# Minibinder substitutions against a phage integrase central domain-containing protein

The target was a phage integrase central domain-containing protein from Burkholderiaceae.

Target sequence (possibly a single domain): MDLRNRGREAASVAAAALTFEKAARQVHDELKPSWKSEKHAIQWISSPETYVFPKLGNRKLDASSPSDCADILHPIWLTKTATASRTRQRMHAVMQ

Starting minibinder sequence: SSSLVYEMEFRGKRHILRARKENGRYSLEVESNGNDPEVMRELQELKERLARGEDAERAMLEIAAEVAKRDPELSEKLSQAFAAMLFL

All structures and binding effects described here were computed, and none was measured.

## Contacts with target W77, T81 and the surface around M91

Trial 1 introduced L61F+F87Y into the starting design, the first parent, and predicted affinity decreased. In the parent, L61 on binder helix 2 lay against target W77 and T81, while F87 on binder helix 3 sat among target P66, C69, L73, R88, M91 and M95. The variant could not be placed reliably on the target, so its contacts were unknown. Tyrosine would have brought a hydroxyl into largely nonpolar surroundings, where it might have lost water without gaining a hydrogen-bond partner. That was a plausible cost, but the two substitutions were not separated.

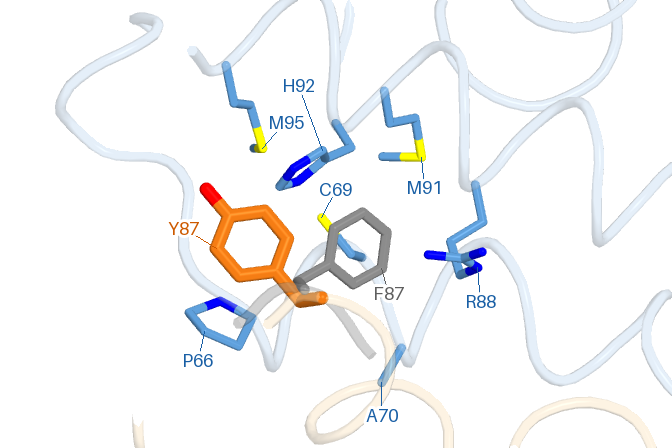
Binder F87Y near target P66, C69, R88, M91 and M95, with the old side chain in gray, the new one in orange and target residues in blue. Throughout, dashed lines are the polar contacts of just the one model drawn; the text goes by what most predictions agree on, which may be fewer bonds.

In trial 2, L61D+L86P was predicted to destabilize the complex. Binder L61 and L86, on helices 2 and 3, had both touched target W77, and L86 had also met target R88 through packing and a backbone hydrogen bond. No dependable binding geometry emerged for the variant. Aspartate would have put a short, charged group where leucine covered an aromatic surface, and proline could have distorted the end of helix 3. Either might have accounted for the loss.

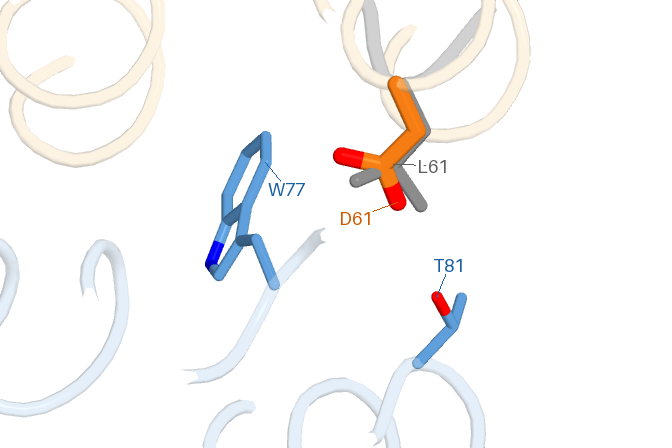
Binder L61D beside target W77 and T81, with the variant superimposed on the parent's pose.

Trial 3 combined S79N+F87Y, both on helix 3, and lowered predicted affinity. Binder S79 had only grazed target H74, whereas binder F87 was extensively engaged. The variant's contacts could not be assigned. Because F87Y had now appeared in two unfavorable pairs, its hydroxyl was the likelier cause, although it was not tested alone. The starting design remained the parent.

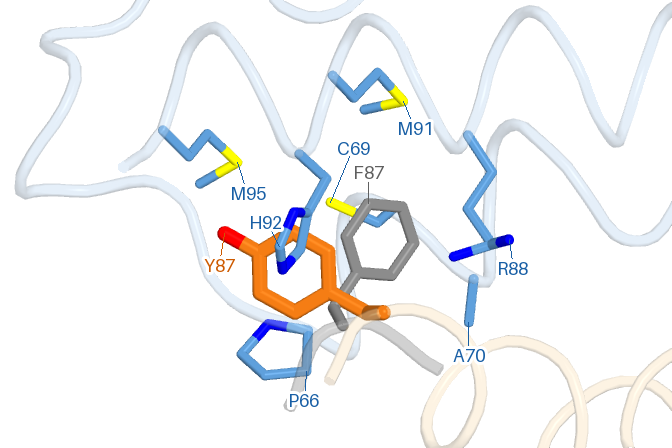
Binder F87Y among target P66, C69, A70, R88, M91, H92 and M95.

## The target surface from A70 to T81

With L61R+E76K in trial 4, predicted affinity increased. Binder R61 kept the contacts that leucine had made with target W77 and T81 and added a hydrogen bond to the W77 backbone. Arginine appeared to suit this site because its aliphatic stem could cover nonpolar surface while its tip donated a hydrogen bond. On helix 3, binder E76 had rested against target H74, but K76 made no persistent contact.

Elsewhere, binder A64 came into contact with target L78, and binder Q80 formed a hydrogen bond to target D71. The contacts pointed toward R61, but the charge reversal at position 76 could also have contributed. Both substitutions were carried forward in the new parent.

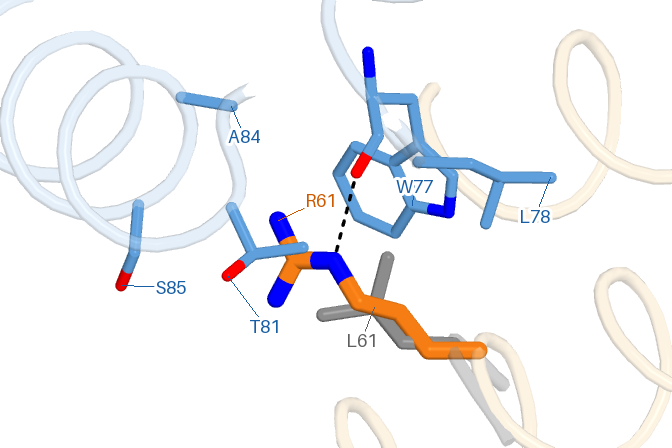
Binder L61R with target W77, L78, T81, A84 and S85.

Trial 5 made the single substitution A65D on helix 2, which was predicted to destabilize the complex. Binder A65 had made only glancing contact with target L78, and the variant had no trustworthy placement. Little packing was at stake, so the penalty may have come from bringing a short, strongly hydrated carboxylate close to a leucine side chain.

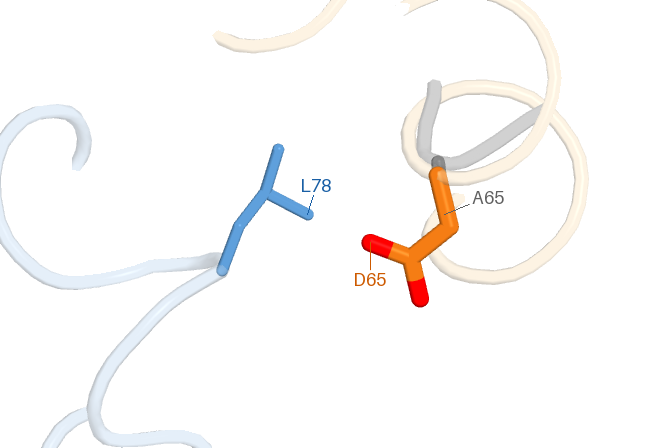
Binder A65D next to target L78.

In trial 6, A64R+A83E caused a large decrease in predicted affinity. Binder A64 on helix 2 had touched target L78, and binder A83 on helix 3 had fitted against target A70 and W77. The model of the variant was too uncertain to show new contacts. Both substitutions put long, charged side chains at nonpolar contacts. Burying glutamate at position 83 seemed especially costly, but its effect could not be separated from that of the arginine.

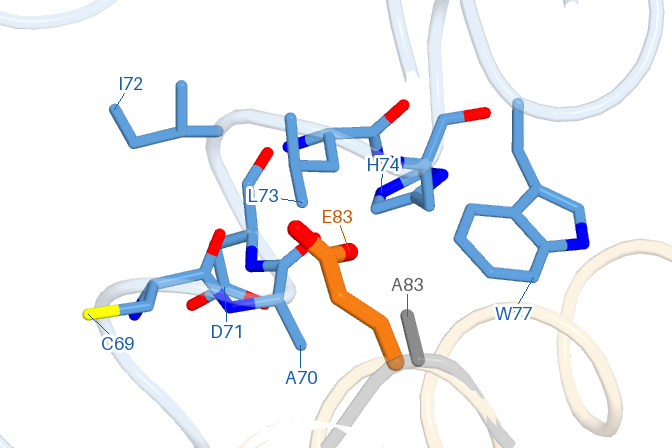
Binder A83E, superimposed on the parent's pose, near target A70, D71, L73, H74 and W77.

A65K, in trial 7, left predicted affinity essentially unchanged. Binder K65 lay against target L78, which alanine had scarcely reached, but the hydrogen bond between binder Q80 and target D71 was lost. Unlike aspartate, lysine could offer methylene groups to the leucine while holding its charge farther away, which may explain why it was tolerated. The trial 4 design remained the parent.

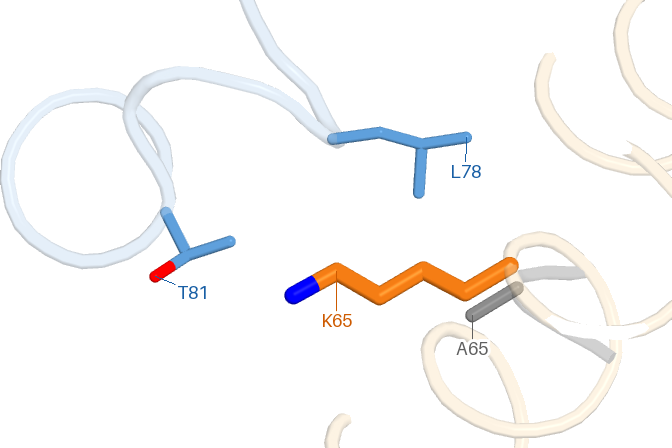
Binder A65K with target L78 and T81.

## Helix 2 opposite target R88 and L78

Trial 8 tested E57N, and predicted affinity decreased. In the parent, binder E57 formed a salt bridge with target R88. Asparagine, being shorter and neutral, could not preserve that ion pair. Although the variant's binding mode was unresolved, this isolated substitution suggested that the charge or reach of glutamate mattered here.

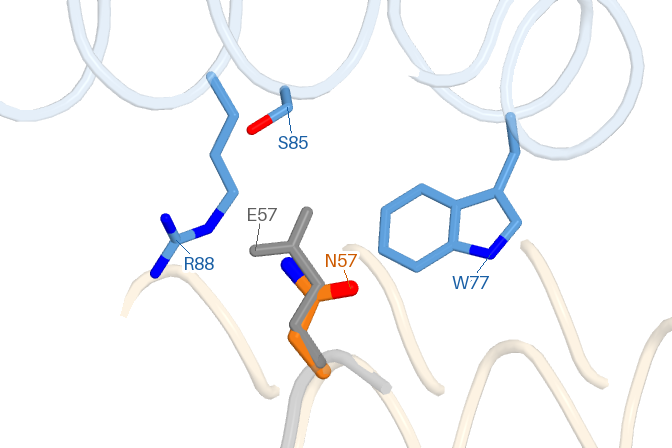
Binder E57N near target W77, S85 and R88.

In trial 9, A64V was predicted neither to stabilize nor to destabilize the complex appreciably. Binder V64 touched target L78, as alanine had, and reached no new partner. The position apparently had room for a somewhat larger nonpolar group but gained nothing from it, and the substitution was not retained.

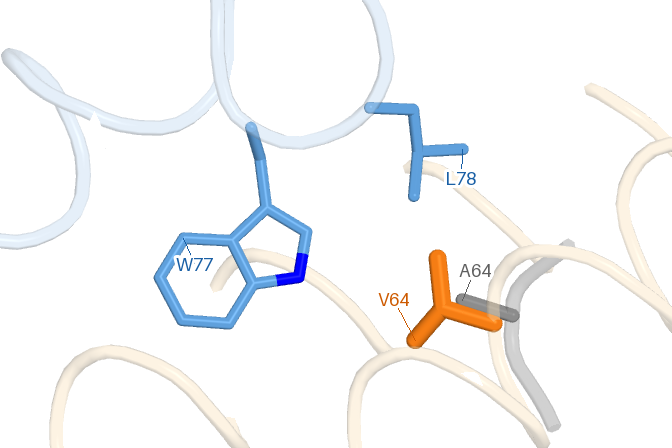
Binder A64V beside target W77 and L78.

## Helix 3 along the target face from P66 to W77

Trial 10 paired S79T+A84G, with little change in predicted affinity. Binder S79 had only brushed target W77 and L78 in this parent, whereas T79 settled against target H74 and W77. Removing the methyl group of binder A84 left G84 with just a trace of the contact with target P66. Packing was also lost between binder A64 and target L78, and between binder Q80 and target H74. The gains and losses may have offset each other, and the parent was kept.

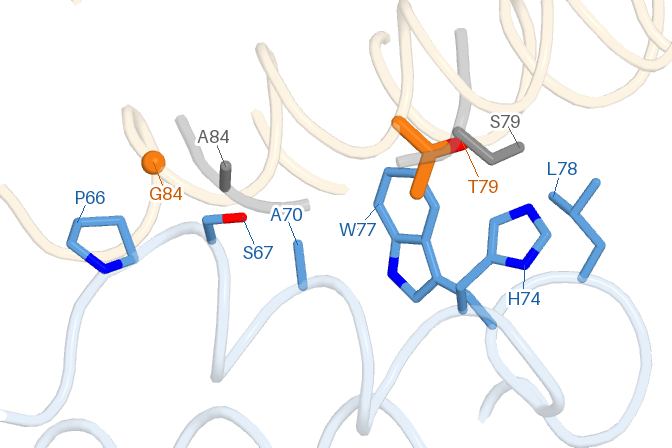
Binder S79T+A84G with target P66, S67, A70, H74, W77 and L78.

Y6H+F87P, in trial 11, was predicted to destabilize the complex severely. Y6 on binder strand 1 had made only marginal contact with target S67. Binder F87, by contrast, had engaged target C69, L73, R88, M91, H92 and M95. No credible arrangement was obtained for the variant. Proline removed the aromatic ring and a backbone amide hydrogen used in helical bonding, making F87P the more probable cause, though an effect of Y6H on the binder's fold could not be excluded.

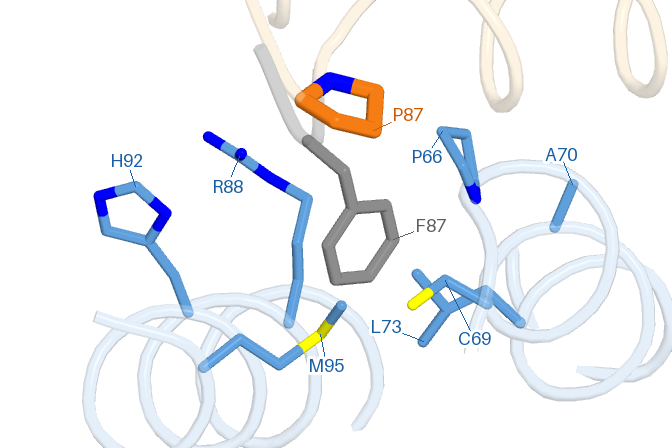
Binder F87P among target P66, C69, L73, R88, H92 and M95.

Trial 12 introduced Q80K alone and increased predicted affinity. Binder Q80 had hydrogen-bonded to target D71 and leaned against target H74. K80 kept the H74 contact but not the hydrogen bond, so the direct contacts did not explain the gain. Attraction between the new positive charge and the nearby D71 carboxylate was one possibility. This variant became the parent.

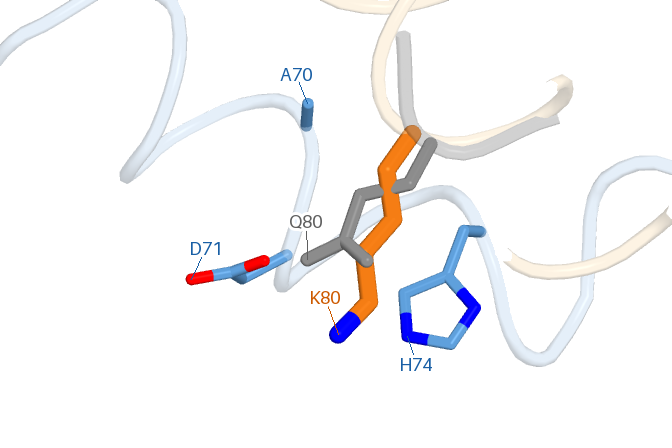
Binder Q80K near target A70, D71 and H74.

In trial 13, A65K+A83I produced a large increase in predicted affinity. Binder A83 had contacted only target A70 in this parent, whereas I83 reached across target A70, L73, H74 and W77. Binder K65 again turned a faint contact with target L78 into a firmer one. Since A65K alone had been neutral in trial 7, albeit in an earlier parent, most of the gain probably came from isoleucine filling a largely nonpolar space that alanine had left open. Both substitutions were carried forward.

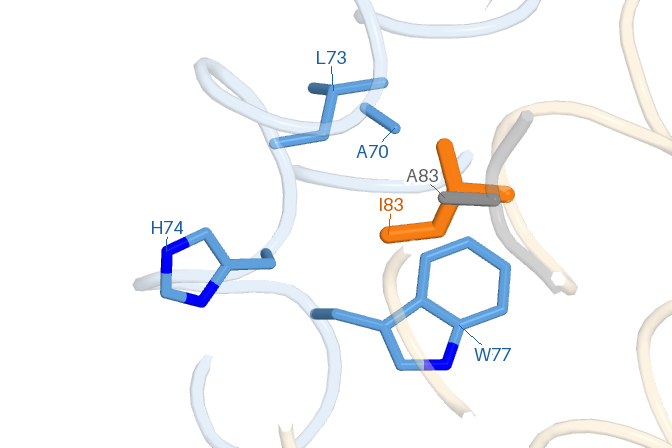
Binder A83I with target A70, L73, H74 and W77.

Trial 14 made I83T, and predicted affinity decreased sharply. Binder T83 still touched target A70 and W77 but no longer reached L73 or H74. A contact that binder K76 made with target H74 in the parent also disappeared. Threonine retained the β-branching of isoleucine but was smaller and polar, so this single substitution supported the inference that position 83 depended on nonpolar volume. Isoleucine was retained.

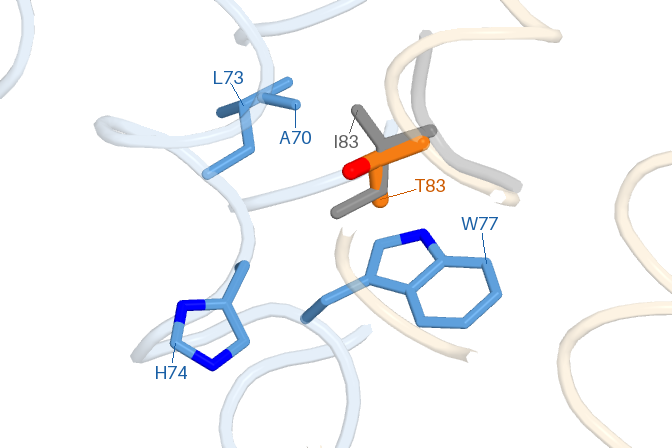
Binder I83T with target A70, L73, H74 and W77.

## Contacts around target L78 and H92

K65F+F87L, in trial 15, was predicted to destabilize the complex. Binder F65 made less contact with target L78 than lysine had. Binder L87 kept the contacts of phenylalanine with target P66, C69 and R88 but lost those with L73, M91, H92 and M95, along with a backbone hydrogen bond to H92. New contacts of binder R61 with target L78 and of binder K80 with target D71 evidently did not compensate. Leucine seemed too small to span the site despite being hydrophobic, although K65F may have shared in the loss. Neither substitution was kept.

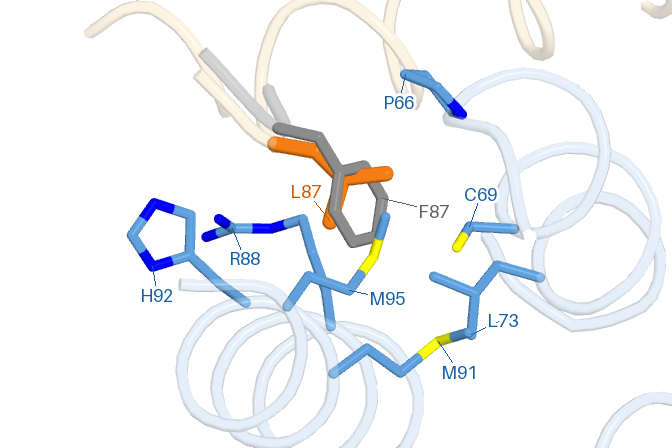
Binder F87L among target P66, C69, L73, R88, M91, H92 and M95.

Trial 16 tested R61W, and predicted affinity stayed about the same. Binder R61 had lain against target W77 and T81 and hydrogen-bonded to the backbone of each. W61 preserved that packing and the bond to the W77 backbone, formed a hydrogen bond to T81 and also touched target L78. Meanwhile, binder K65 exchanged its packing against L78 for a hydrogen bond to that residue's backbone. Tryptophan, like arginine, combined a broad surface with a hydrogen-bond donor, suggesting that these features mattered more than positive charge. The parent was unchanged.

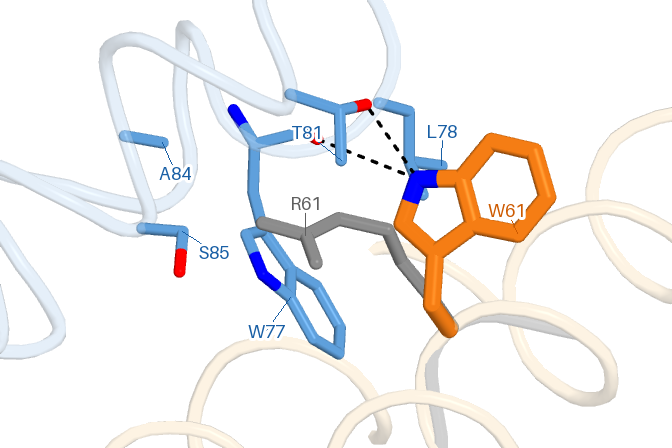
Binder R61W with target W77, L78, T81, A84 and S85.

## The interface as a whole

The best design came from trial 13 and carried L61R+A65K+E76K+Q80K+A83I.

Final sequence: SSSLVYEMEFRGKRHILRARKENGRYSLEVESNGNDPEVMRELQELKERLARGEDAERAMREIAKEVAKRDPELSKKLSKAFIAMLFL

Its predicted affinity was far higher than that of the starting design, and its interface was modelled with confidence. On binder helix 2, E57 formed a salt bridge with target R88 and a hydrogen bond to target S85, R61 engaged target W77 and T81, and A64 and K65 met target L78. On binder helix 3, K76 and K80 touched target H74, and K80 formed a salt bridge with target D71, consistent with the attraction proposed in trial 12. Binder I83 and F87 made the broadest packing contacts, supported by binder S79 against target W77 and binder A84 against target P66. Backbone hydrogen bonds linked binder L86 to target R88, and binder F87 and L88 to target H92.

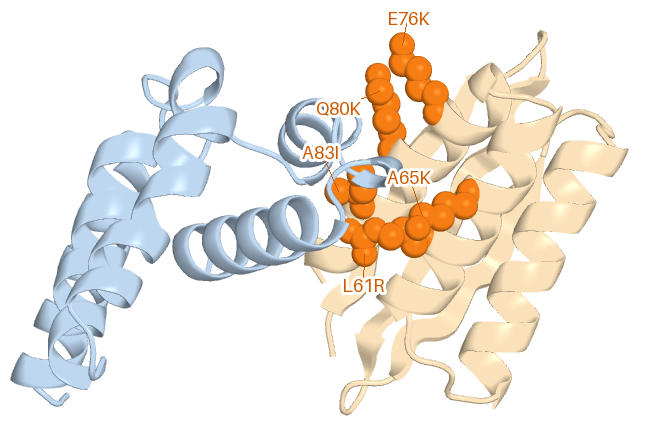
The final complex, with the target in pale blue, the binder in pale orange and side chains that differ from the starting design as orange spheres.

Overall, the predictions favored a binder anchored by two hydrophobic side chains: isoleucine at position 83, against target A70, L73, H74 and W77, and phenylalanine at position 87, spanning the surface from target P66 to M95. Around these anchors, they favored glutamate at binder position 57 opposite target R88, lysine at 80 near target D71, and a large hydrogen-bond donor, arginine or tryptophan, at 61. Binder positions facing target L78 allowed some choice, with alanine or valine at 64 and alanine or lysine at 65.

Single substitutions argued against a smaller polar residue at binder position 83, asparagine in place of the acid at 57, and aspartate at 65. With less certainty, because they were tested only in pairs, the predictions also disfavored tyrosine or leucine at 87, acidic residues at 61 or 83, and proline at 86 or 87.